# Side-chain substitutions in a nanobody designed against an ABC transporter domain-containing protein

Target, an ABC transporter domain-containing protein: MARLRNETIGFVFQAFHLLPRTSAVDNVALPLVYRGVGARQRRAKASEMLERVGLGHRLHHRPNQLSGGEQQRVAIARALVTDPAVLLADEPTGNLDTATGDAVLALLEELNTTSAVALVLVTHDRDVAARASRQIVMRDGVVVPPPGPVVPSPRRPTEDES

Starting nanobody, numbered sequentially along the chain: QVQLVESGGGLVQAGDSLRLACAASGITFSDYAMGWFRQAPGKEREYIARISSGGGFTYYADSVKGRYTISRDNAKNTAYLQMNSLKPEDTANYYCAASEFFFGGENESDYKYWGQGTQVTVSS

Folding the sequences together gives this model.
Amino acid sequence: MARLRNETIGFVFQAFHLLPRTSAVDNVALPLVYRGVGARQRRAKASEMLERVGLGHRLHHRPNQLSGGEQQRVAIARALVTDPAVLLADEPTGNLDTATGDAVLALLEELNTTSAVALVLVTHDRDVAARASRQIVMRDGVVVPPPGPVVPSPRRPTEDES
Amino acid sequence: QVQLVESGGGLVQAGDSLRLACAASGITFSDYAMGWFRQAPGKEREYIARISSGGGFTYYADSVKGRYTISRDNAKNTAYLQMNSLKPEDTANYYCAASEFFFGGENESDYKYWGQGTQVTVSS
């Protein structure tokens, strides 16, 4: 429902969408400003989340001082700082080289396996999609059957879910 | 005025289950991580479990892992501790606490607000 979008869903985008003149910690804290969380508390929460994504040493860096992979980790931290039920990642590695993209995907997988946060990946990359436990394949806005399994004998069948 | 009020304690037999609740008022509950601690007679208060502000991250002390489940319902401003397979060693006064940290913490100093406790007694 629409009422859940900004409080219960965190968004991660291909283009990062970080504020370019704002530090990593203040970028991550931004959703908490909109919730009215005080400055000390929101910066503390943002710092904890940046440490969680491996950027505890980058708190005061601005986006132009960060690699693409580091910028995406800041964006992931920002999406998580409200402790959402769902993290929606739209082509999260689309602007990254293969090695950097793999590291970002590994982070997303770790977060999904070590927390209750649901992860929804939207991607055109078949190898990225194959990492998900379930796939929903869409073509021209219509759900279609997924391609043959990359994992030969899954314990759970592929489910259609929109 | 911030208040955390624990409930659900009581006398039970070994092997029983019990669910504690911690009702919060006077804070924006969804901004706080919640923790549970316990204090057995003659012992220092010990960390048991904690949960992040939206419920996405949970952590447990080794002594209760697998037997206890922490949860929260932010619409009801309430945190819960489900305790299964209770042992006489679980006899203690149980306290909930609220932290300004995202993940909470294992130390008492990580928590700003505290309840007054609820007694759980497990007979053999």

All structures and binding effects described here were predicted by computation, and none were measured.

## 1. F103P

Phe103, in the binder's CDR3, lay against the target's helical Glu48, Met49 and Arg52, with a backbone hydrogen bond to Glu48. Proline was predicted to be very harmful, and the variant could not be placed reliably on the target. Proline lacks both an aromatic ring and a backbone NH, and either loss could have mattered.

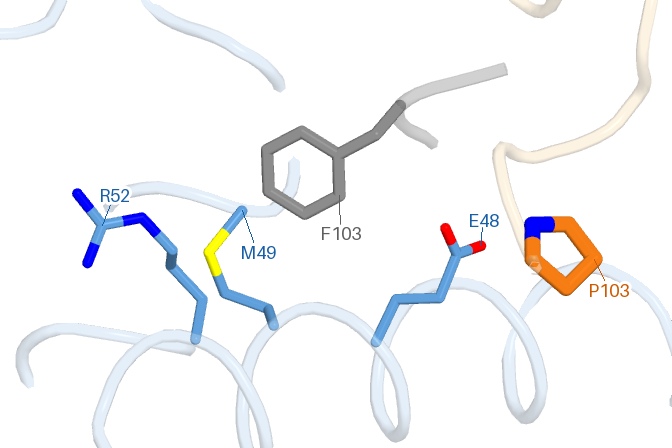
F103P overlaid on the parent's pose, with the old side chain gray, the new one orange, and target Glu48, Met49 and Arg52 blue. Dashes in these pictures mark polar contacts in a single prediction; the text counts only contacts that most of the models share.

## 2. F102V

The binder's neighboring Phe102 nestled among target Lys45, Glu48, Met49, Val81 and Asp83, while its backbone hydrogen-bonded to Glu48. With valine, the nanobody was a far poorer predicted binder and had no dependable pose. The short, branched side chain probably could not fill the space the ring had occupied.

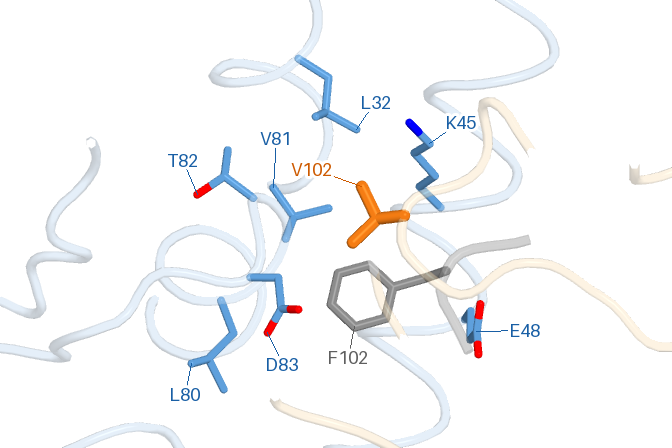
F102V near target Lys45, Glu48, Val81 and Asp83.

## 3. G56V

In CDR2, the backbone of Gly56 hydrogen-bonded to target Asp83 and to the backbone of target Ala116. The predicted effect of valine was strongly negative, leaving the binding position uncertain. A branched, nonpolar group may have crowded this close, polar approach.

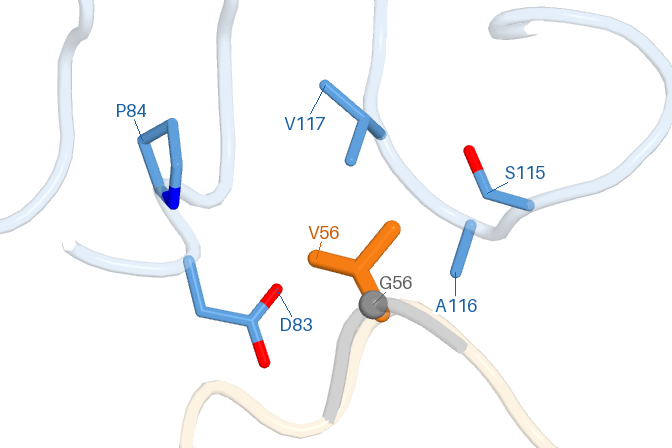
G56V overlaid on the parent's pose, beside target Asp83, Pro84 and Ala116.

## 4. F102K

Lysine replaced the binder's Phe102, the ring seated between target Lys45, Met49 and Val81 and flanked by Glu48 and Asp83. This variant was predicted to bind much worse, with no trustworthy pose. Despite the nearby acids, a flexible, charged chain was probably a poor stand-in for a flat hydrophobic ring.

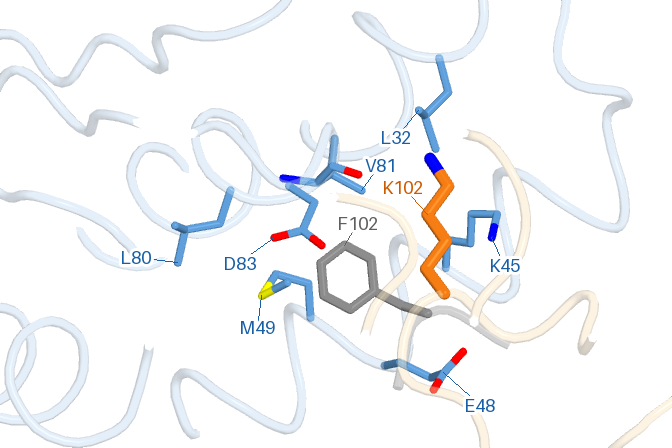
F102K overlaid on the parent's pose, among target Lys45, Glu48, Met49 and Asp83.

## 5. F57W

Phe57 in CDR2 rested against target Leu111 and Ser115. Tryptophan was predicted to boost binding, and this variant became the parent. The new ring touched target Leu80, Asp83, Ser115 and Val117, suggesting that its larger surface covered this partly hydrophobic patch more fully.

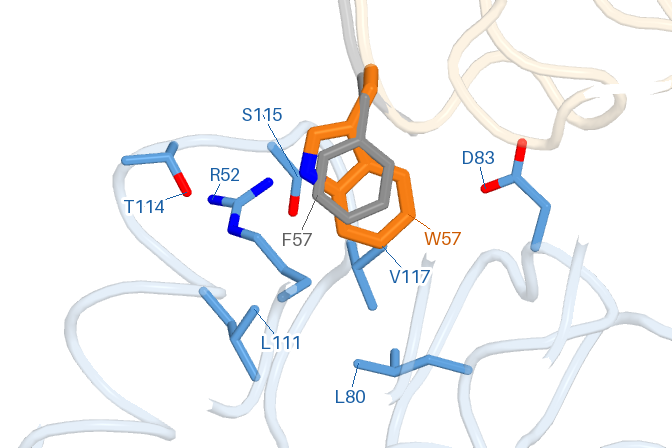
F57W with target Leu80, Asp83, Leu111, Ser115 and Val117.

## 6. E100L

In the Trp57 parent, CDR3's Glu100 formed a salt bridge with target Arg40, touched Gln41 and hydrogen-bonded to Lys45 through its backbone. Leucine was predicted to diminish binding sharply. Only the Gln41 contact survived, so losing the salt bridge, the hydrogen bond or both may explain the drop.

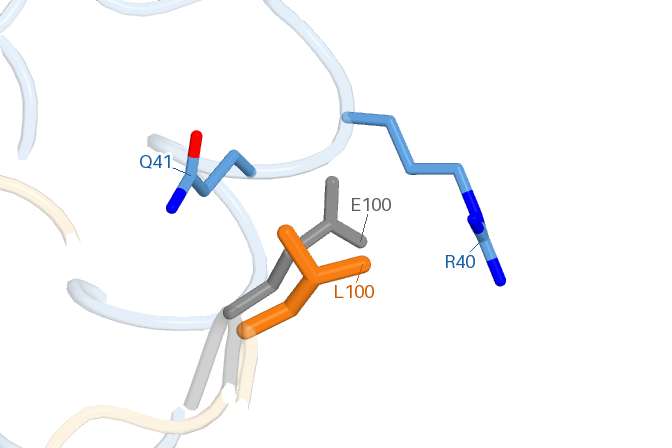
E100L beside target Arg40 and Gln41.

## 7. F103L

Leucine took the place of the binder's Phe103, which covered target Glu48, Met49 and Arg52. The substitution was predicted to be highly harmful, and no convincing complex emerged. Unlike proline, leucine keeps the backbone NH, so the two results together pointed to a need for the ring itself.

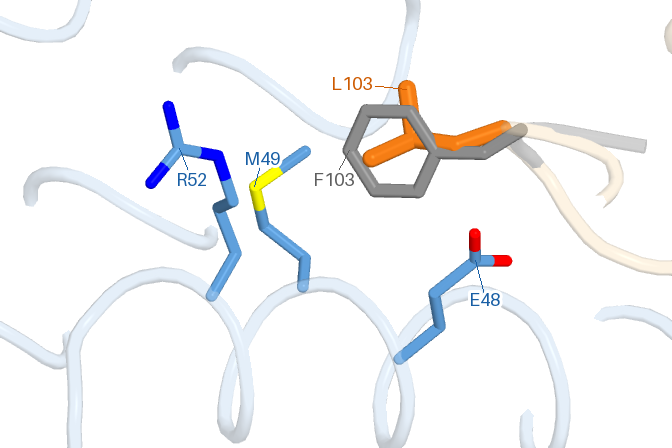
F103L facing target Glu48, Met49 and Arg52.

## 8. Y59D

Tyr59 in CDR2 had no consistent contact with the target. With aspartate there, the nanobody was predicted to bind far worse, and its placement became unreliable. The contacts did not explain this result.

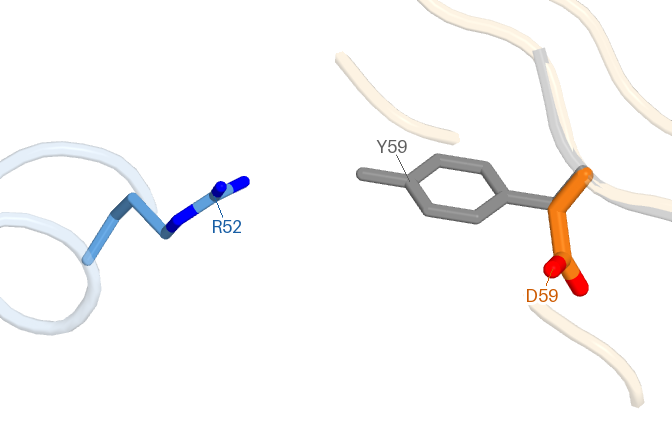
Y59D overlaid on the parent's pose, with target Arg52.

## 9. F102Y

This substitution added a hydroxyl to the binder's Phe102, whose ring sat among target Lys45, Glu48, Met49, Val81 and Asp83. The predicted effect was severely negative, with no well-defined pose. The site may have had no room or hydrogen-bond partner for the hydroxyl. Alongside valine and lysine, tyrosine suggested a close fit to phenylalanine's size and nonpolar character.

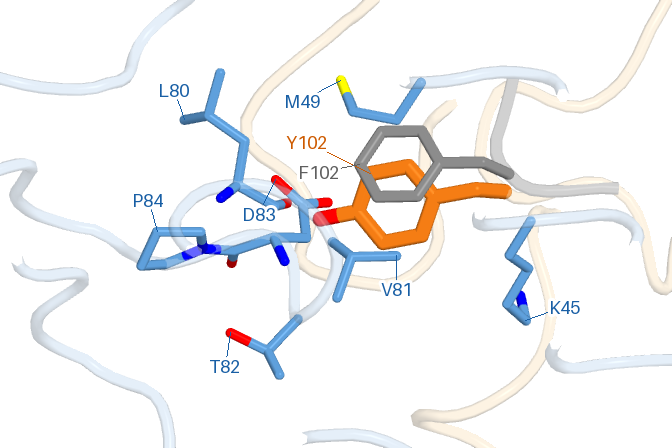
F102Y overlaid on the parent's pose, among target Lys45, Met49, Val81 and Asp83.

## 10. S52V

Ser52 in CDR2 hydrogen-bonded to target Asp83, a loop residue also held by the backbone of binder residues 53 to 56. Valine made a much poorer predicted binder that could not be positioned with confidence. It probably upset this network by putting a nonpolar group where a hydroxyl had met the carboxylate.

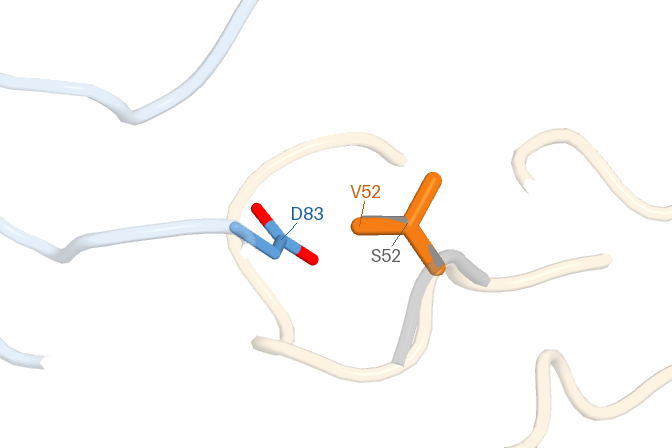
S52V overlaid on the parent's pose, next to target Asp83.

## 11. G56S

Serine replaced the binder's Gly56, whose backbone bonded to target Asp83 and Ala116. The substitution was predicted to be helpful and was carried forward with Trp57. Ser56 hydrogen-bonded to Asp83, kept the Ala116 link and added a bond to the backbone of target Pro84. Unlike valine, its small polar side chain apparently extended the network without crowding it.

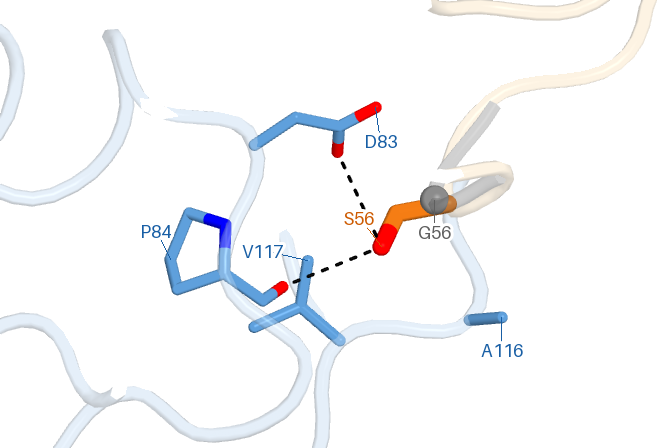
G56S with target Asp83, Pro84, Ala116 and Val117.

## 12. D31I

Asp31 in CDR1 used its backbone to hydrogen-bond to target Gln41 and Lys45. Isoleucine was predicted to diminish binding greatly. It touched target Val37 and kept the Lys45 bond, but lost the one to Gln41. The hydrophobic contact apparently could not make up for that loss, or for removing a negative charge near a basic stretch of the target.

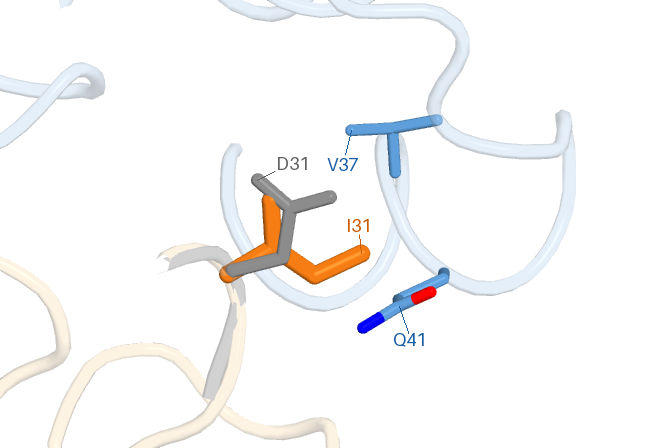
D31I near target Val37 and Gln41.

## 13. F101G

Phe101 in CDR3 leaned on target Ala44 and Glu48. The glycine variant was predicted to bind better and became the parent, retaining Ser56 and Trp57. Gly101 made a backbone hydrogen bond to target Lys45. Removing the ring may have let the loop settle against the helix in a way worth more than the lost packing.

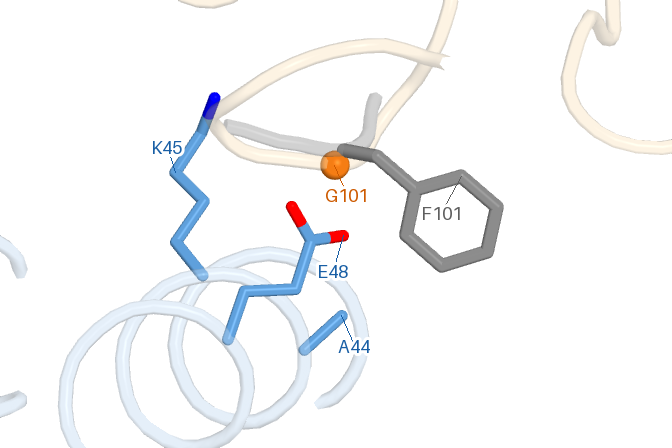
F101G beside target Ala44, Lys45 and Glu48.

## 14. E100I

In this parent, the binder's Glu100 touched only target Gln41. Isoleucine was predicted to be harmless but no improvement, so it was not kept. It lay against target Arg40, Gln41 and Ala44, while the binder's Phe102 lost its packing against Glu48. The contrast with E100L may reflect the parent as much as the side chain, since Glu100 no longer had a salt bridge or a Lys45 bond to lose.

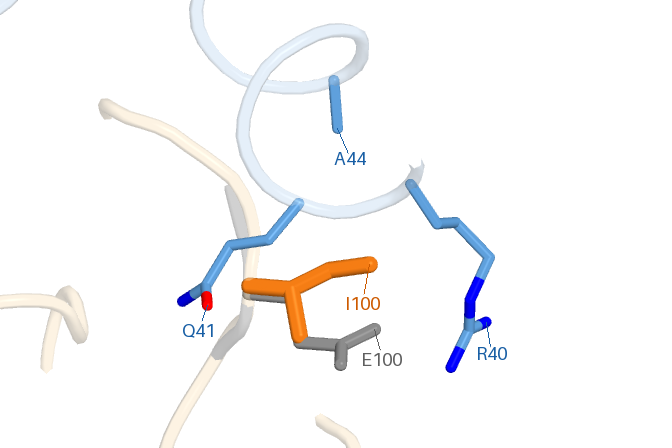
E100I with target Arg40, Gln41 and Ala44.

## 15. G101R

Arginine replaced the binder's Gly101, whose backbone bonded to target Lys45. The predicted effect was strongly negative. Arg101 lay against target Glu48 and formed a salt bridge with it, but the Lys45 bond disappeared and the binder shifted. As with phenylalanine, a large side chain here seemed to cost more in loop fit than its contacts returned.

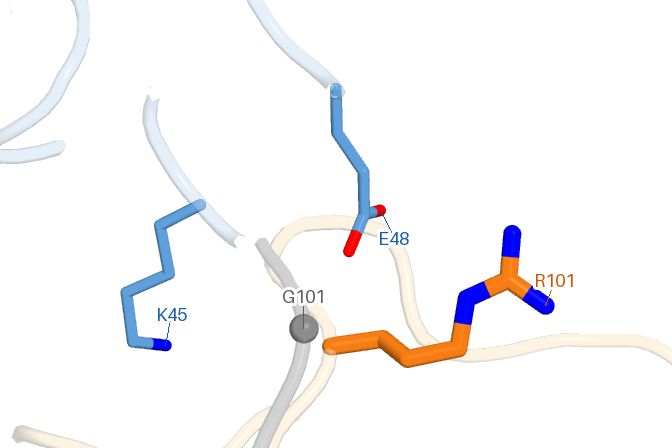
G101R near target Lys45 and Glu48.

## 16. G104I

Gly104 in CDR3 only grazed target Glu48. Isoleucine left predicted binding about the same, and the parent was retained. Ile104 made a backbone hydrogen bond to Glu48. Elsewhere, the binder's Asp31 gained a salt bridge with target Arg35, and its Trp57 reached target Thr114. The contacts did not reveal why these additions brought no net gain.

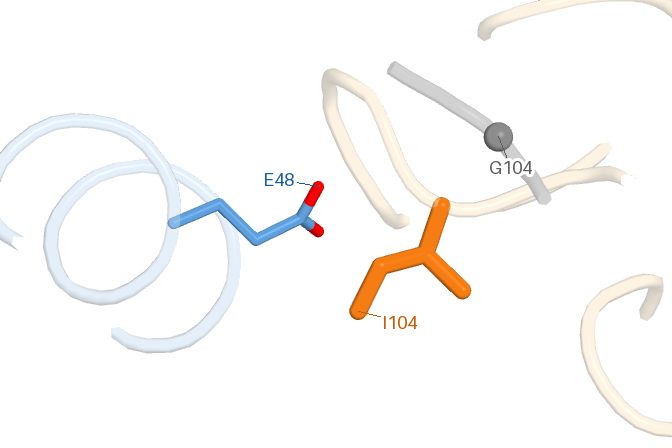
G104I beside target Glu48.

## 17. S56V

The binder's Ser56 hydrogen-bonded to target Asp83 and to the backbones of Pro84 and Ala116. Valine was predicted to bind worse and was not adopted. It kept the Ala116 bond and pressed against target Asp83, Ala116 and Val117, but lost the other hydrogen bonds. Valine thus fit in this parent, yet both valine variants suggested that nonpolar bulk suited the site poorly.

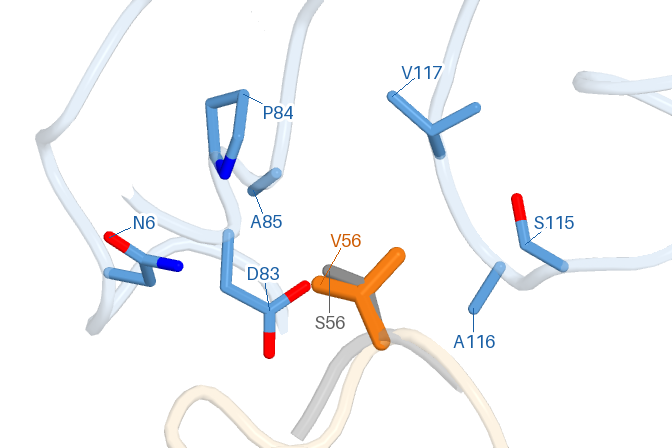
S56V with target Asp83, Pro84, Ala116 and Val117.

## The final design and what the target favors

The best design came from variant 13 and carried G56S, F57W and F101G. It was predicted to bind far better than the starting nanobody, with a confidently modelled interface.

Final sequence: QVQLVESGGGLVQAGDSLRLACAASGITFSDYAMGWFRQAPGKEREYIARISSGGSWTYYADSVKGRYTISRDNAKNTAYLQMNSLKPEDTANYYCAASEGFFGGENESDYKYWGQGTQVTVSS

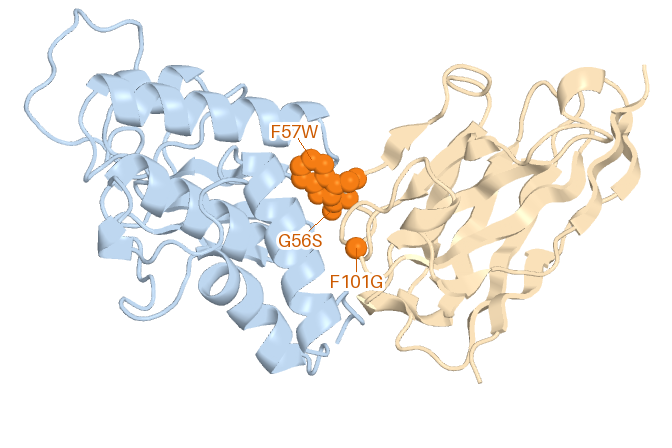
The final complex, with the target pale blue, the binder pale orange and the side chains that differ from the start as orange spheres.

Against the target's helical surface around Lys45, Glu48, Met49 and Arg52, the predictions favored phenylalanine at binder positions 102 and 103. Every replacement tried was strongly disfavored, even tyrosine at 102 and leucine at 103. At position 101 they favored glycine, whose backbone bonded to target Lys45, over bulky residues.

Around target Asp83, the predictions favored small hydrogen-bonding side chains, with serine at binder positions 52 and 56 flanking the backbone contacts of Ser53, Gly54 and Gly55. Tryptophan was preferred at binder position 57. In the final model it rested on target Leu111 and Ser115, as phenylalanine had, so its advantage could not be tied firmly to the wider contacts first seen.

The predictions also favored keeping the binder's Asp31, near target Gln41 and Lys45, and its Tyr59, despite that residue's lack of steady contact. Isoleucine was tolerated at binder positions 100 and 104 without benefit, although leucine at 100 was very costly in an earlier parent. The main things to avoid were altering the paired phenylalanines, placing branched hydrophobic residues beside target Asp83, and adding bulk at binder position 101, even when it supplied a salt bridge.